# Side-chain replacements in a nanobody against Enhancer of rudimentary homolog

Our target was Enhancer of rudimentary homolog, a small, highly conserved protein. The site combined its C-terminal helix with a loop and parts of two neighbouring helices, offering hydrophobic surface, charged side chains and exposed backbone.

Here is the target: MSHTIVLVQPTKRPEGTTYADYESVNECMEGVCKMYEEHLKRMNLNSPSITYDINQLFDFIDDLADLSCLVYRADTQTYQPYNKDWTKEKIYVLLRRQAQQAGK

And here is the binder we started from, a nanobody: QVQLQESGGGLVQAGGSLRLSCTTSGRISDNYIMSWFRQAPGEEREFVGAILFAGGRIDYADSVKGRFTISRDNAKNTFYLQMNSLKTEDTAVYYCAALERRRGDGPGFKAYWGQGTQVTVSS

The predicted pose of the binder on its target:
């Protein structure tokens, strides 16, 4: 379990940057998915369900001015920074695992 | 509401090939994760492979990598599993599933299942 912080800069203006922290990388990646899903709910208030292609989520991330994750490393007692590409890959791994579990 | 129908199962000799099809209702969009699972008698259902997003990233179970290929034809609302170099251990009922991202606070997906199609690989 590695404490993980996501930093989100929606536009070029850095003062709009927000953050959230999580107890693990997986919880952080779920949090990023939920952030996008809340965005979709605001756009589709009358829909009884929300579905999306994961590439739509990845496009949303790409359209952010910046997104980075800081993952705590207990061995060095420091936070390791990771970029959008790493974040997309970790989201893919998370969703792959969840898809496999849905079939059991 | 998502409705799925598998076809293309049958009896084949080891080393042979089969192509499974999953036809979806006209209401299925590209926003579902389309996947294949299988279940042999007395075993838990296991993951075979999926198209996890429209960019073509396709994921396979280790036991089928290099032998099975997933594809889809959006014009026909059809999702395919090409199975080559079949082995007797591939014998199972194969299921197509559409995975919907779960609403609310819970993580994960809700699966919508087809009826399944039997694949039997004889030695």

Every structure and outcome came from a model that predicts and rates interfaces, not from measurement. Numbering is sequential along each chain, with no antibody scheme.

At the start, the binder's CDR1 lay against the target's loop, CDR2 met the helical surface around target Tyr92, and CDR3 spanned loop and helices. Framework residues covered the far end of the C-terminal helix. I'll compare each variant with the current lead, the best design up to that point, and you can try guessing as we go.

## p.Asp30Ser + p.Arg103Gly

In the starting binder, Asp30 of CDR1 only grazed target Asp53, while Arg103 of CDR3 rested against target Ile50. The double replacement outperformed the start in silico and became the current lead.

Ser30 now hydrogen-bonded to target Asp53, and binder Gly103 made a backbone-to-backbone hydrogen bond with target Ile50. Binder Arg101 also no longer sat near the like-charged target Lys34. Less repulsion and better backbone pairing may both have helped, but we can't divide the credit.

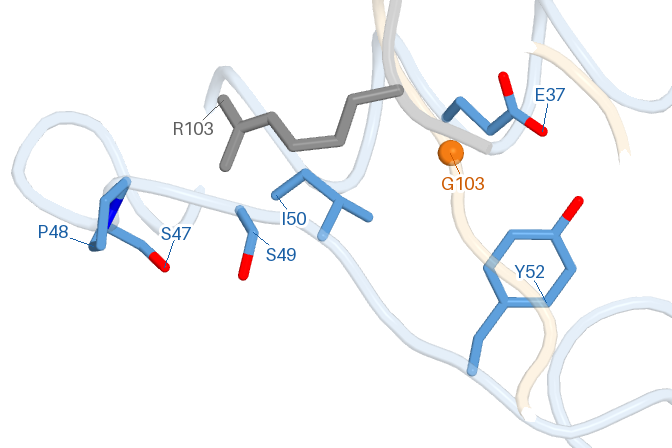
The p.Arg103Gly replacement near target Ser49, Ile50 and Tyr52, with the old side chain gray, the new residue orange and target residues blue. In every panel, a dashed line is a polar contact in that particular model; only those that persist from model to model count as bonds in the text.

## p.Glu100Tyr

Glu100, in CDR3, lay against target Thr51. Tyrosine here was predicted to weaken binding, so the lead stood.

The ring still touched Thr51, but the pose shifted. Some packing appeared elsewhere, while CDR1 lost hydrogen bonds to target Asp53 and Thr51. The bulkier residue may have fitted only by moving the binder.

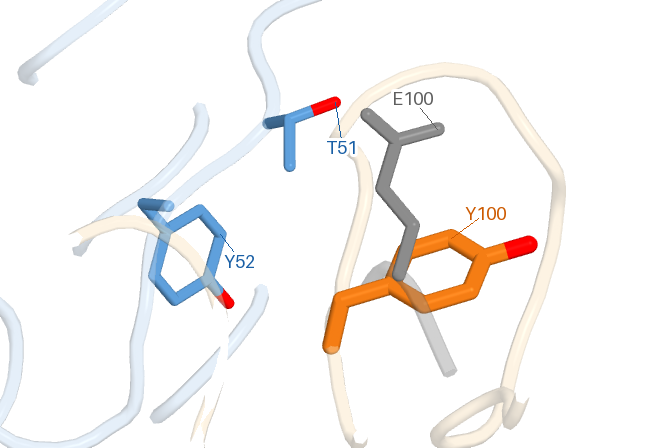
The p.Glu100Tyr replacement beside target Thr51 and Tyr52.

## p.Arg57Tyr

Over in CDR2, Arg57 formed a salt bridge with target Glu89 and leaned on target Tyr92. The tyrosine variant underperformed badly in silico and was dropped.

The model could not place this binder reliably, so I have no new contacts to describe. A neutral ring cannot make that salt bridge, which is a plausible cause.

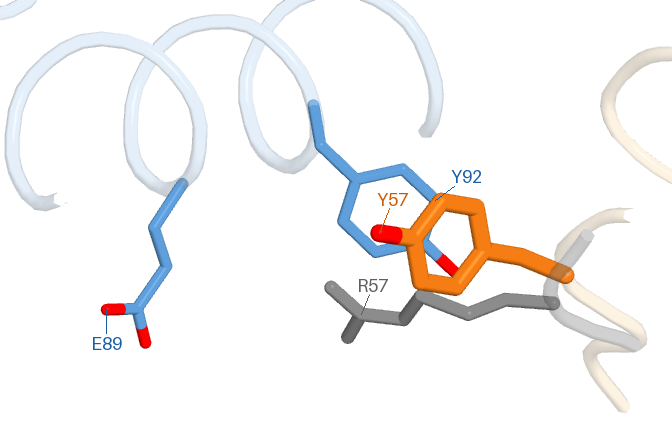
The p.Arg57Tyr replacement with target Glu89 and Tyr92.

## p.Leu52Thr + p.Leu99Phe

Both binder leucines faced the target's C-terminal helix: Leu52 of CDR2 against Tyr92 and Arg96, and Leu99 of CDR3 against Ala99. Replacing them was predicted to weaken binding greatly, and both leucines stayed.

No trustworthy pose emerged. Threonine may have offered too little hydrophobic surface, or phenylalanine too much bulk, but the pair didn't tell us which.

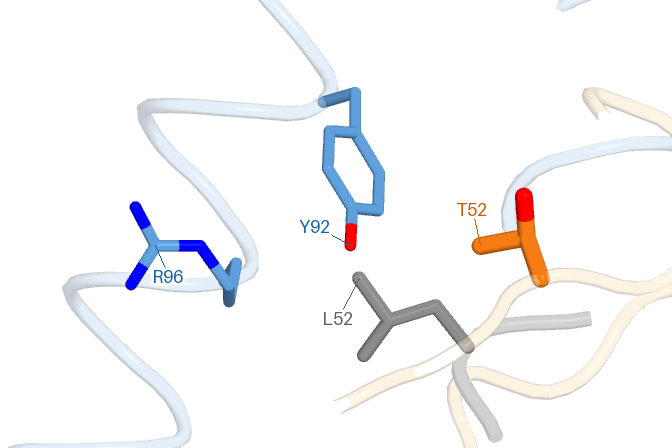
The p.Leu52Thr replacement with target Tyr92 and Arg96.

## p.Ala54Val

Ala54 of CDR2 made only glancing contact with target Asn55. With valine there, the variant outperformed the current lead in silico and took its place.

Valine, too, only brushed Asn55, so the contacts didn't explain the gain.

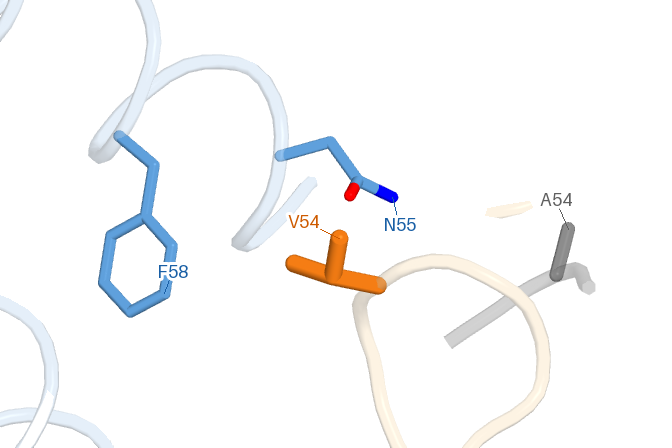
The p.Ala54Val replacement near target Asn55 and Phe58, with the old binder laid onto the new pose.

## p.Glu100Asp + p.Gly103Asn

Back in CDR3, Glu100 touched target Thr51, and binder Gly103 paired with the backbone of target Ile50. In silico, this variant underperformed by a wide margin and was set aside.

The shorter Asp100 hardly reached Thr51, although Asn103 still hydrogen-bonded to the Ile50 backbone. Binder Arg101 gained a salt bridge with target Glu30, but the binder lost backbone hydrogen bonds to target Tyr52 and Glu37, along with Ser30's bond to target Asp53. I'd infer that CDR3 settled less favorably, through either replacement or both.

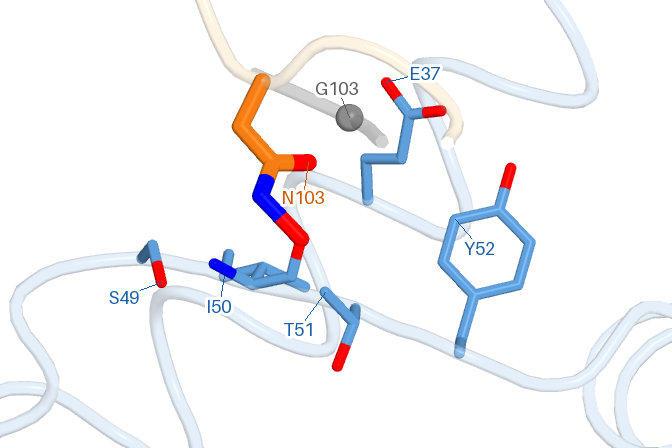
The p.Gly103Asn replacement near target Glu37, Ile50 and Thr51.

## p.Gly104Arg

Next door, binder Gly104 used its backbone to hydrogen-bond to target Glu37. Arginine was predicted to weaken binding sharply, and the lead kept its glycine.

You might have expected a salt bridge with that glutamate, but Arg104 found no stable partner on the target. Perhaps the loop needed glycine's small size or flexibility to present its backbone.

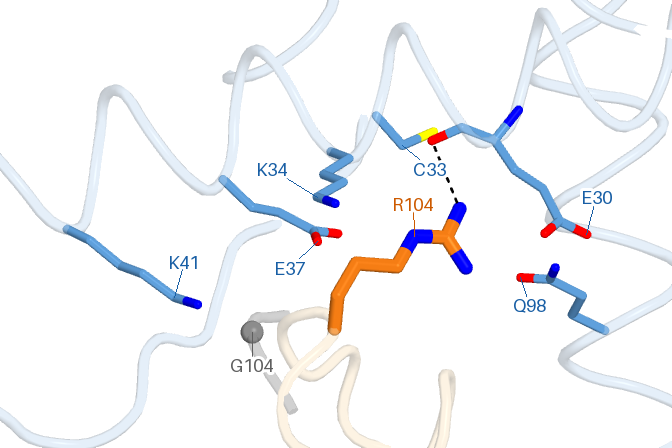
The p.Gly104Arg replacement near target Lys34, Glu37 and Lys41.

## p.Arg101Tyr

Arg101 was a busy CDR3 residue. On the target, it formed a salt bridge with Glu37, hydrogen-bonded to Tyr52 and Gln98, paired with the Tyr52 backbone, and lay against Tyr52 and Ile54. The tyrosine variant underperformed severely in silico and went no further.

Its placement was too uncertain to read. A rigid, neutral ring probably could not reproduce arginine's combination of reach, charge and hydrogen-bond donors.

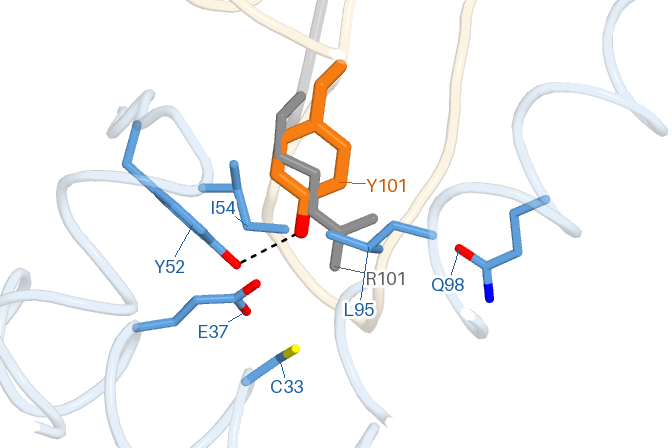
The p.Arg101Tyr replacement among target Glu37, Tyr52, Ile54 and Gln98.

## p.Asn31Lys

In CDR1, Asn31 touched target Tyr52 and hydrogen-bonded to the backbone of target Asp53. Lysine was predicted to strengthen binding, and this variant became the current lead.

Lys31 traded those contacts for packing against Asp53, and binder Phe109 gained contact with target Ile54. A positive side chain may have suited that acidic neighbour, although no salt bridge appeared.

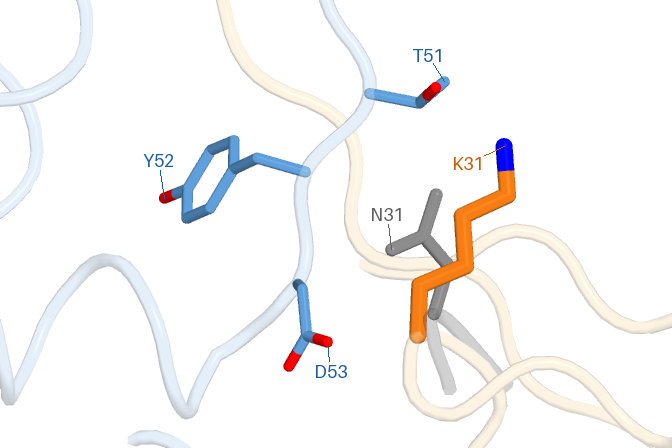
The p.Asn31Lys replacement beside target Thr51, Tyr52 and Asp53.

## p.Gly103Tyr + p.Pro107Asp

Within CDR3, Gly103 held its backbone bond to target Ile50, while Pro107 skimmed target Lys34 and Glu37. The pair heavily underperformed the current lead in silico, and neither replacement was kept.

Tyr103 preserved the backbone bond and added packing against target Glu37, Lys41 and Ile50. However, Asp107 sat near the like-charged target Glu30, and binder Gly104 lost its bond to Glu37. Those costs may have outweighed the extra packing, though neither replacement was tested alone.

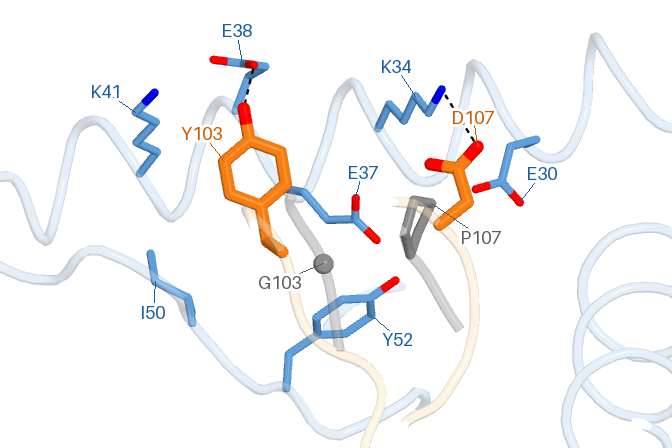
The p.Gly103Tyr + p.Pro107Asp replacements near target Glu30, Glu37, Lys41 and Ile50.

## p.Leu52Ile + p.Phe109Arg

Binder Leu52 rested on target Tyr92 and Arg96, and Phe109 of CDR3 covered target Ile54, Leu95, Gln98 and Ala99. The prediction was for much weaker binding, so the lead was unchanged.

The model settled on no dependable pose. I'd suspect the charge placed on a largely hydrophobic patch, but isoleucine's different branching could also have mattered.

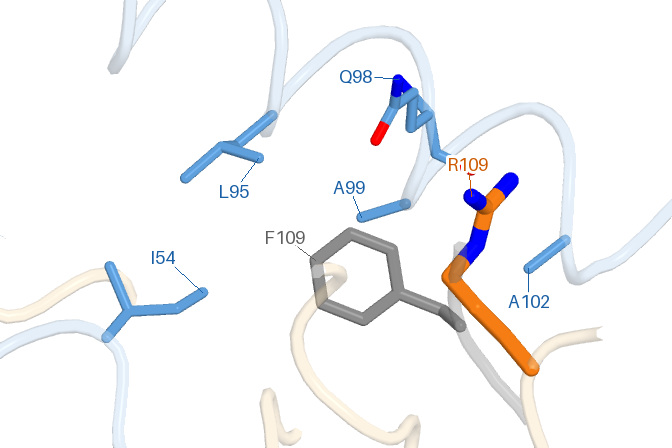
The p.Phe109Arg replacement near target Ile54, Leu95, Gln98 and Ala99, with the variant laid onto the earlier design's pose.

## p.Phe53Leu + p.Arg101Tyr

Phe53 of CDR2 nestled against target Ile54, Phe58 and Tyr92, while binder Arg101 engaged target Tyr52, Ile54 and Gln98. This combination underperformed steeply in silico and was discarded.

Again the pose was unreliable. Because p.Arg101Tyr had done similar damage alone, it was probably enough to account for this result.

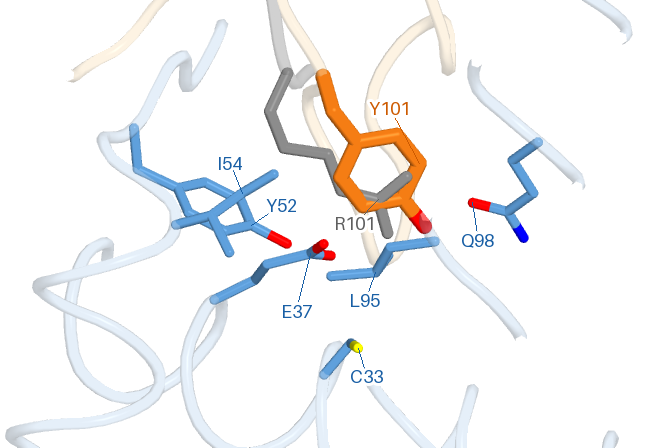
The p.Arg101Tyr replacement near target Tyr52, Ile54 and Gln98, with the variant laid onto the earlier design's pose.

## p.Leu52Tyr + p.Leu99Thr

Here the binder's Leu52, against target Tyr92 and Arg96, grew larger, and its Leu99, against target Ala99, grew smaller. Together the replacements were predicted to weaken binding substantially, and the lead stood.

Tyr52 of the binder kept the old contacts and also reached target Leu95, but Thr99 left Ala99 and scarcely met target Ala102. Among other rearrangements, binder Phe53 came away from target Ile54 and Phe58. The leucines may simply have fitted this surface better, though their separate contributions remained unknown.

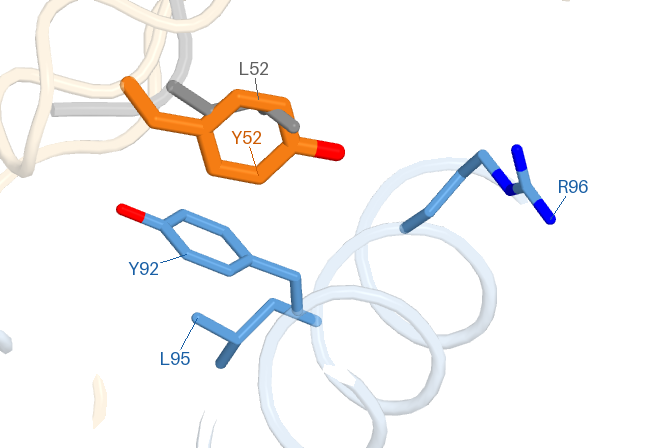
The p.Leu52Tyr replacement with target Tyr92, Leu95 and Arg96.

## p.Arg57Gln

Binder Arg57, you'll recall, paired with target Glu89 and lay on target Tyr92. The glutamine variant underperformed in silico and was not carried forward.

Shorter and neutral, Gln57 lost the salt bridge and only grazed Tyr92. Binder Val54 gained a backbone hydrogen bond to target Asn55, while Arg101 and Phe109 slipped off target Ile54. Polarity alone seemed a poor substitute for charge and length.

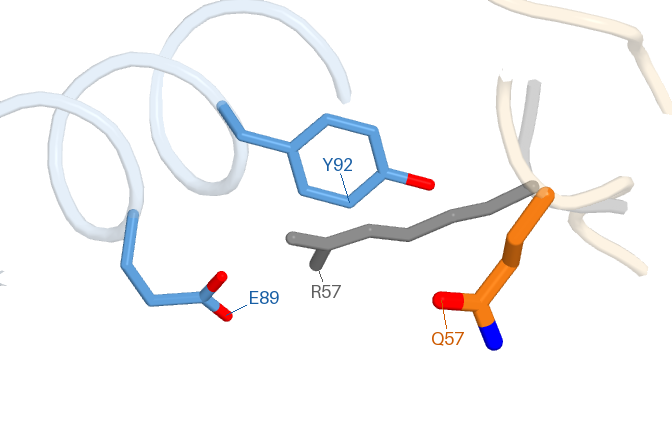
The p.Arg57Gln replacement with target Glu89 and Tyr92.

## p.Phe53Leu

This time binder Phe53, which touched target Ile54, Phe58 and Tyr92, was replaced on its own. Predicted binding was essentially unchanged, and the lead kept phenylalanine.

Leucine reached the same residues, and binder Val54 gained packing and a backbone hydrogen bond with target Asn55. The aromatic ring therefore looked dispensable, which supported blaming p.Arg101Tyr in the earlier pair.

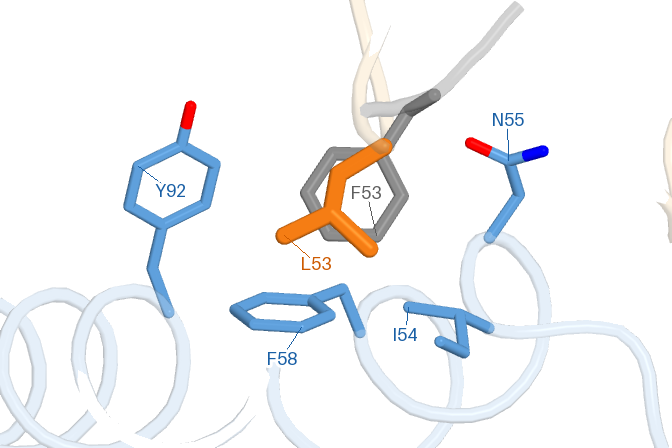
The p.Phe53Leu replacement among target Ile54, Phe58 and Tyr92.

## p.Phe53Arg

What about a charged residue in place of binder Phe53, on that same patch of target Ile54, Phe58 and Tyr92? The variant ran about level with the current lead in silico and did not displace it.

Arg53 lay against target Asn55 and Phe58, giving up Ile54 and Tyr92. Its aliphatic stem may have supplied enough packing while the charged tip stayed in solvent.

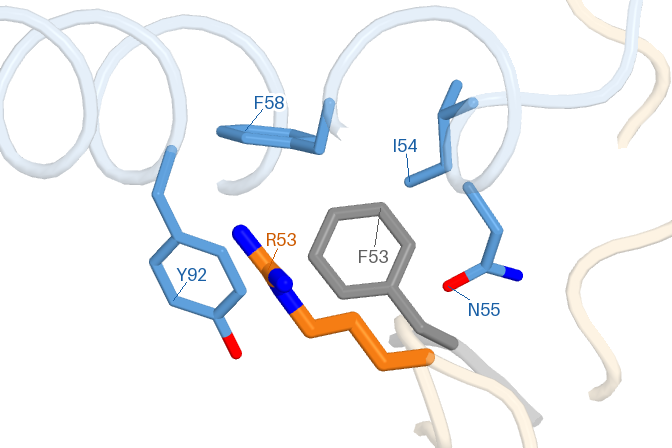
The p.Phe53Arg replacement among target Ile54, Asn55, Phe58 and Tyr92.

## p.Gly104Gln

Binder Gly104, whose backbone bonded to target Glu37, now received a neutral side chain. Glutamine was predicted to weaken binding, so glycine stayed.

Gln104 touched target Ile50 instead of bonding to Glu37, and binder Phe109 lost target Ile54. Both replacements here had thus removed the backbone bond, suggesting that a long side chain disturbed the loop, with arginine the more costly.

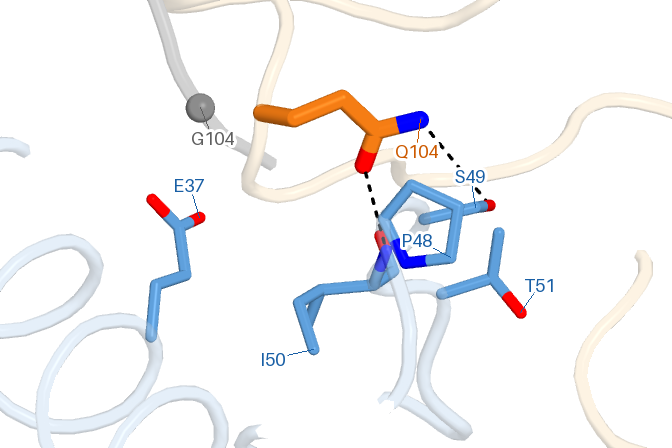
The p.Gly104Gln replacement near target Glu37, Ser49 and Ile50.

## p.Arg57Met

Methionine, long but uncharged, replaced binder Arg57, the partner of target Glu89 and Tyr92. In silico, the variant greatly underperformed the current lead and was dropped.

Met57 still lay on Tyr92 but made no salt bridge, and binder Phe53 and Phe109 lost target Phe58 and Ile54, respectively. Since tyrosine, glutamine and methionine all fell short, the missing positive charge was the likeliest common cause.

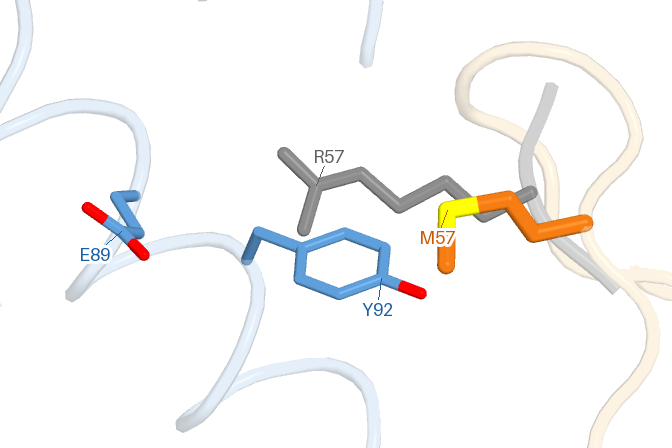
The p.Arg57Met replacement with target Glu89 and Tyr92.

## The resulting design and the target's preferences

The overall best carried p.Asp30Ser + p.Asn31Lys + p.Ala54Val + p.Arg103Gly. It far outperformed the start in silico, although its predicted interface was only moderately confident.

Here is its sequence: QVQLQESGGGLVQAGGSLRLSCTTSGRISSKYIMSWFRQAPGEEREFVGAILFVGGRIDYADSVKGRFTISRDNAKNTFYLQMNSLKTEDTAVYYCAALERRGGDGPGFKAYWGQGTQVTVSS

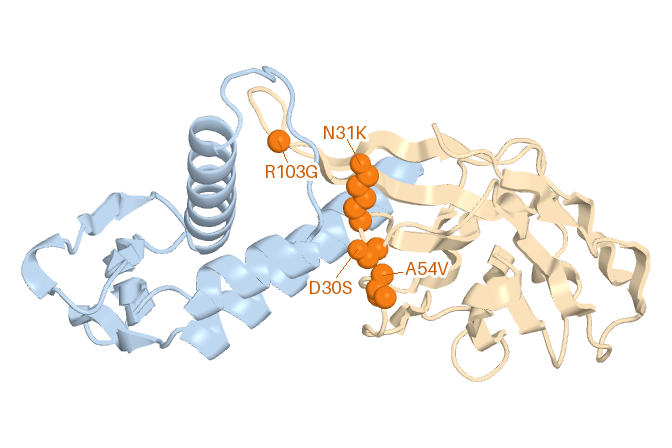
The whole final complex, with the target pale blue, the binder pale orange and side chains that differ from the start as orange spheres.

So what did this target want? The predictions most clearly favored three binder residues: Arg57, bringing positive charge to target Glu89; Arg101, reaching target Tyr52 and Gln98 with hydrogen bonds; and Gly104, offering its backbone to target Glu37. They also favored hydrophobic Leu52, Leu99 and Phe109 against the target's C-terminal helix, and binder Gly103 beside its loop, though that evidence came only from paired replacements.

Near target Asp53, the preferred binder had a neutral hydrogen-bonding residue at 30 and lysine at 31. Valine was favored over alanine at binder position 54 for unclear reasons, and position 53 tolerated leucine or arginine. The predictions argued against neutral replacements for the two key arginines, long side chains at 104, tyrosine at 100 and, more tentatively, an acid facing target Glu30 or a charge on the hydrophobic patch beneath binder Phe109.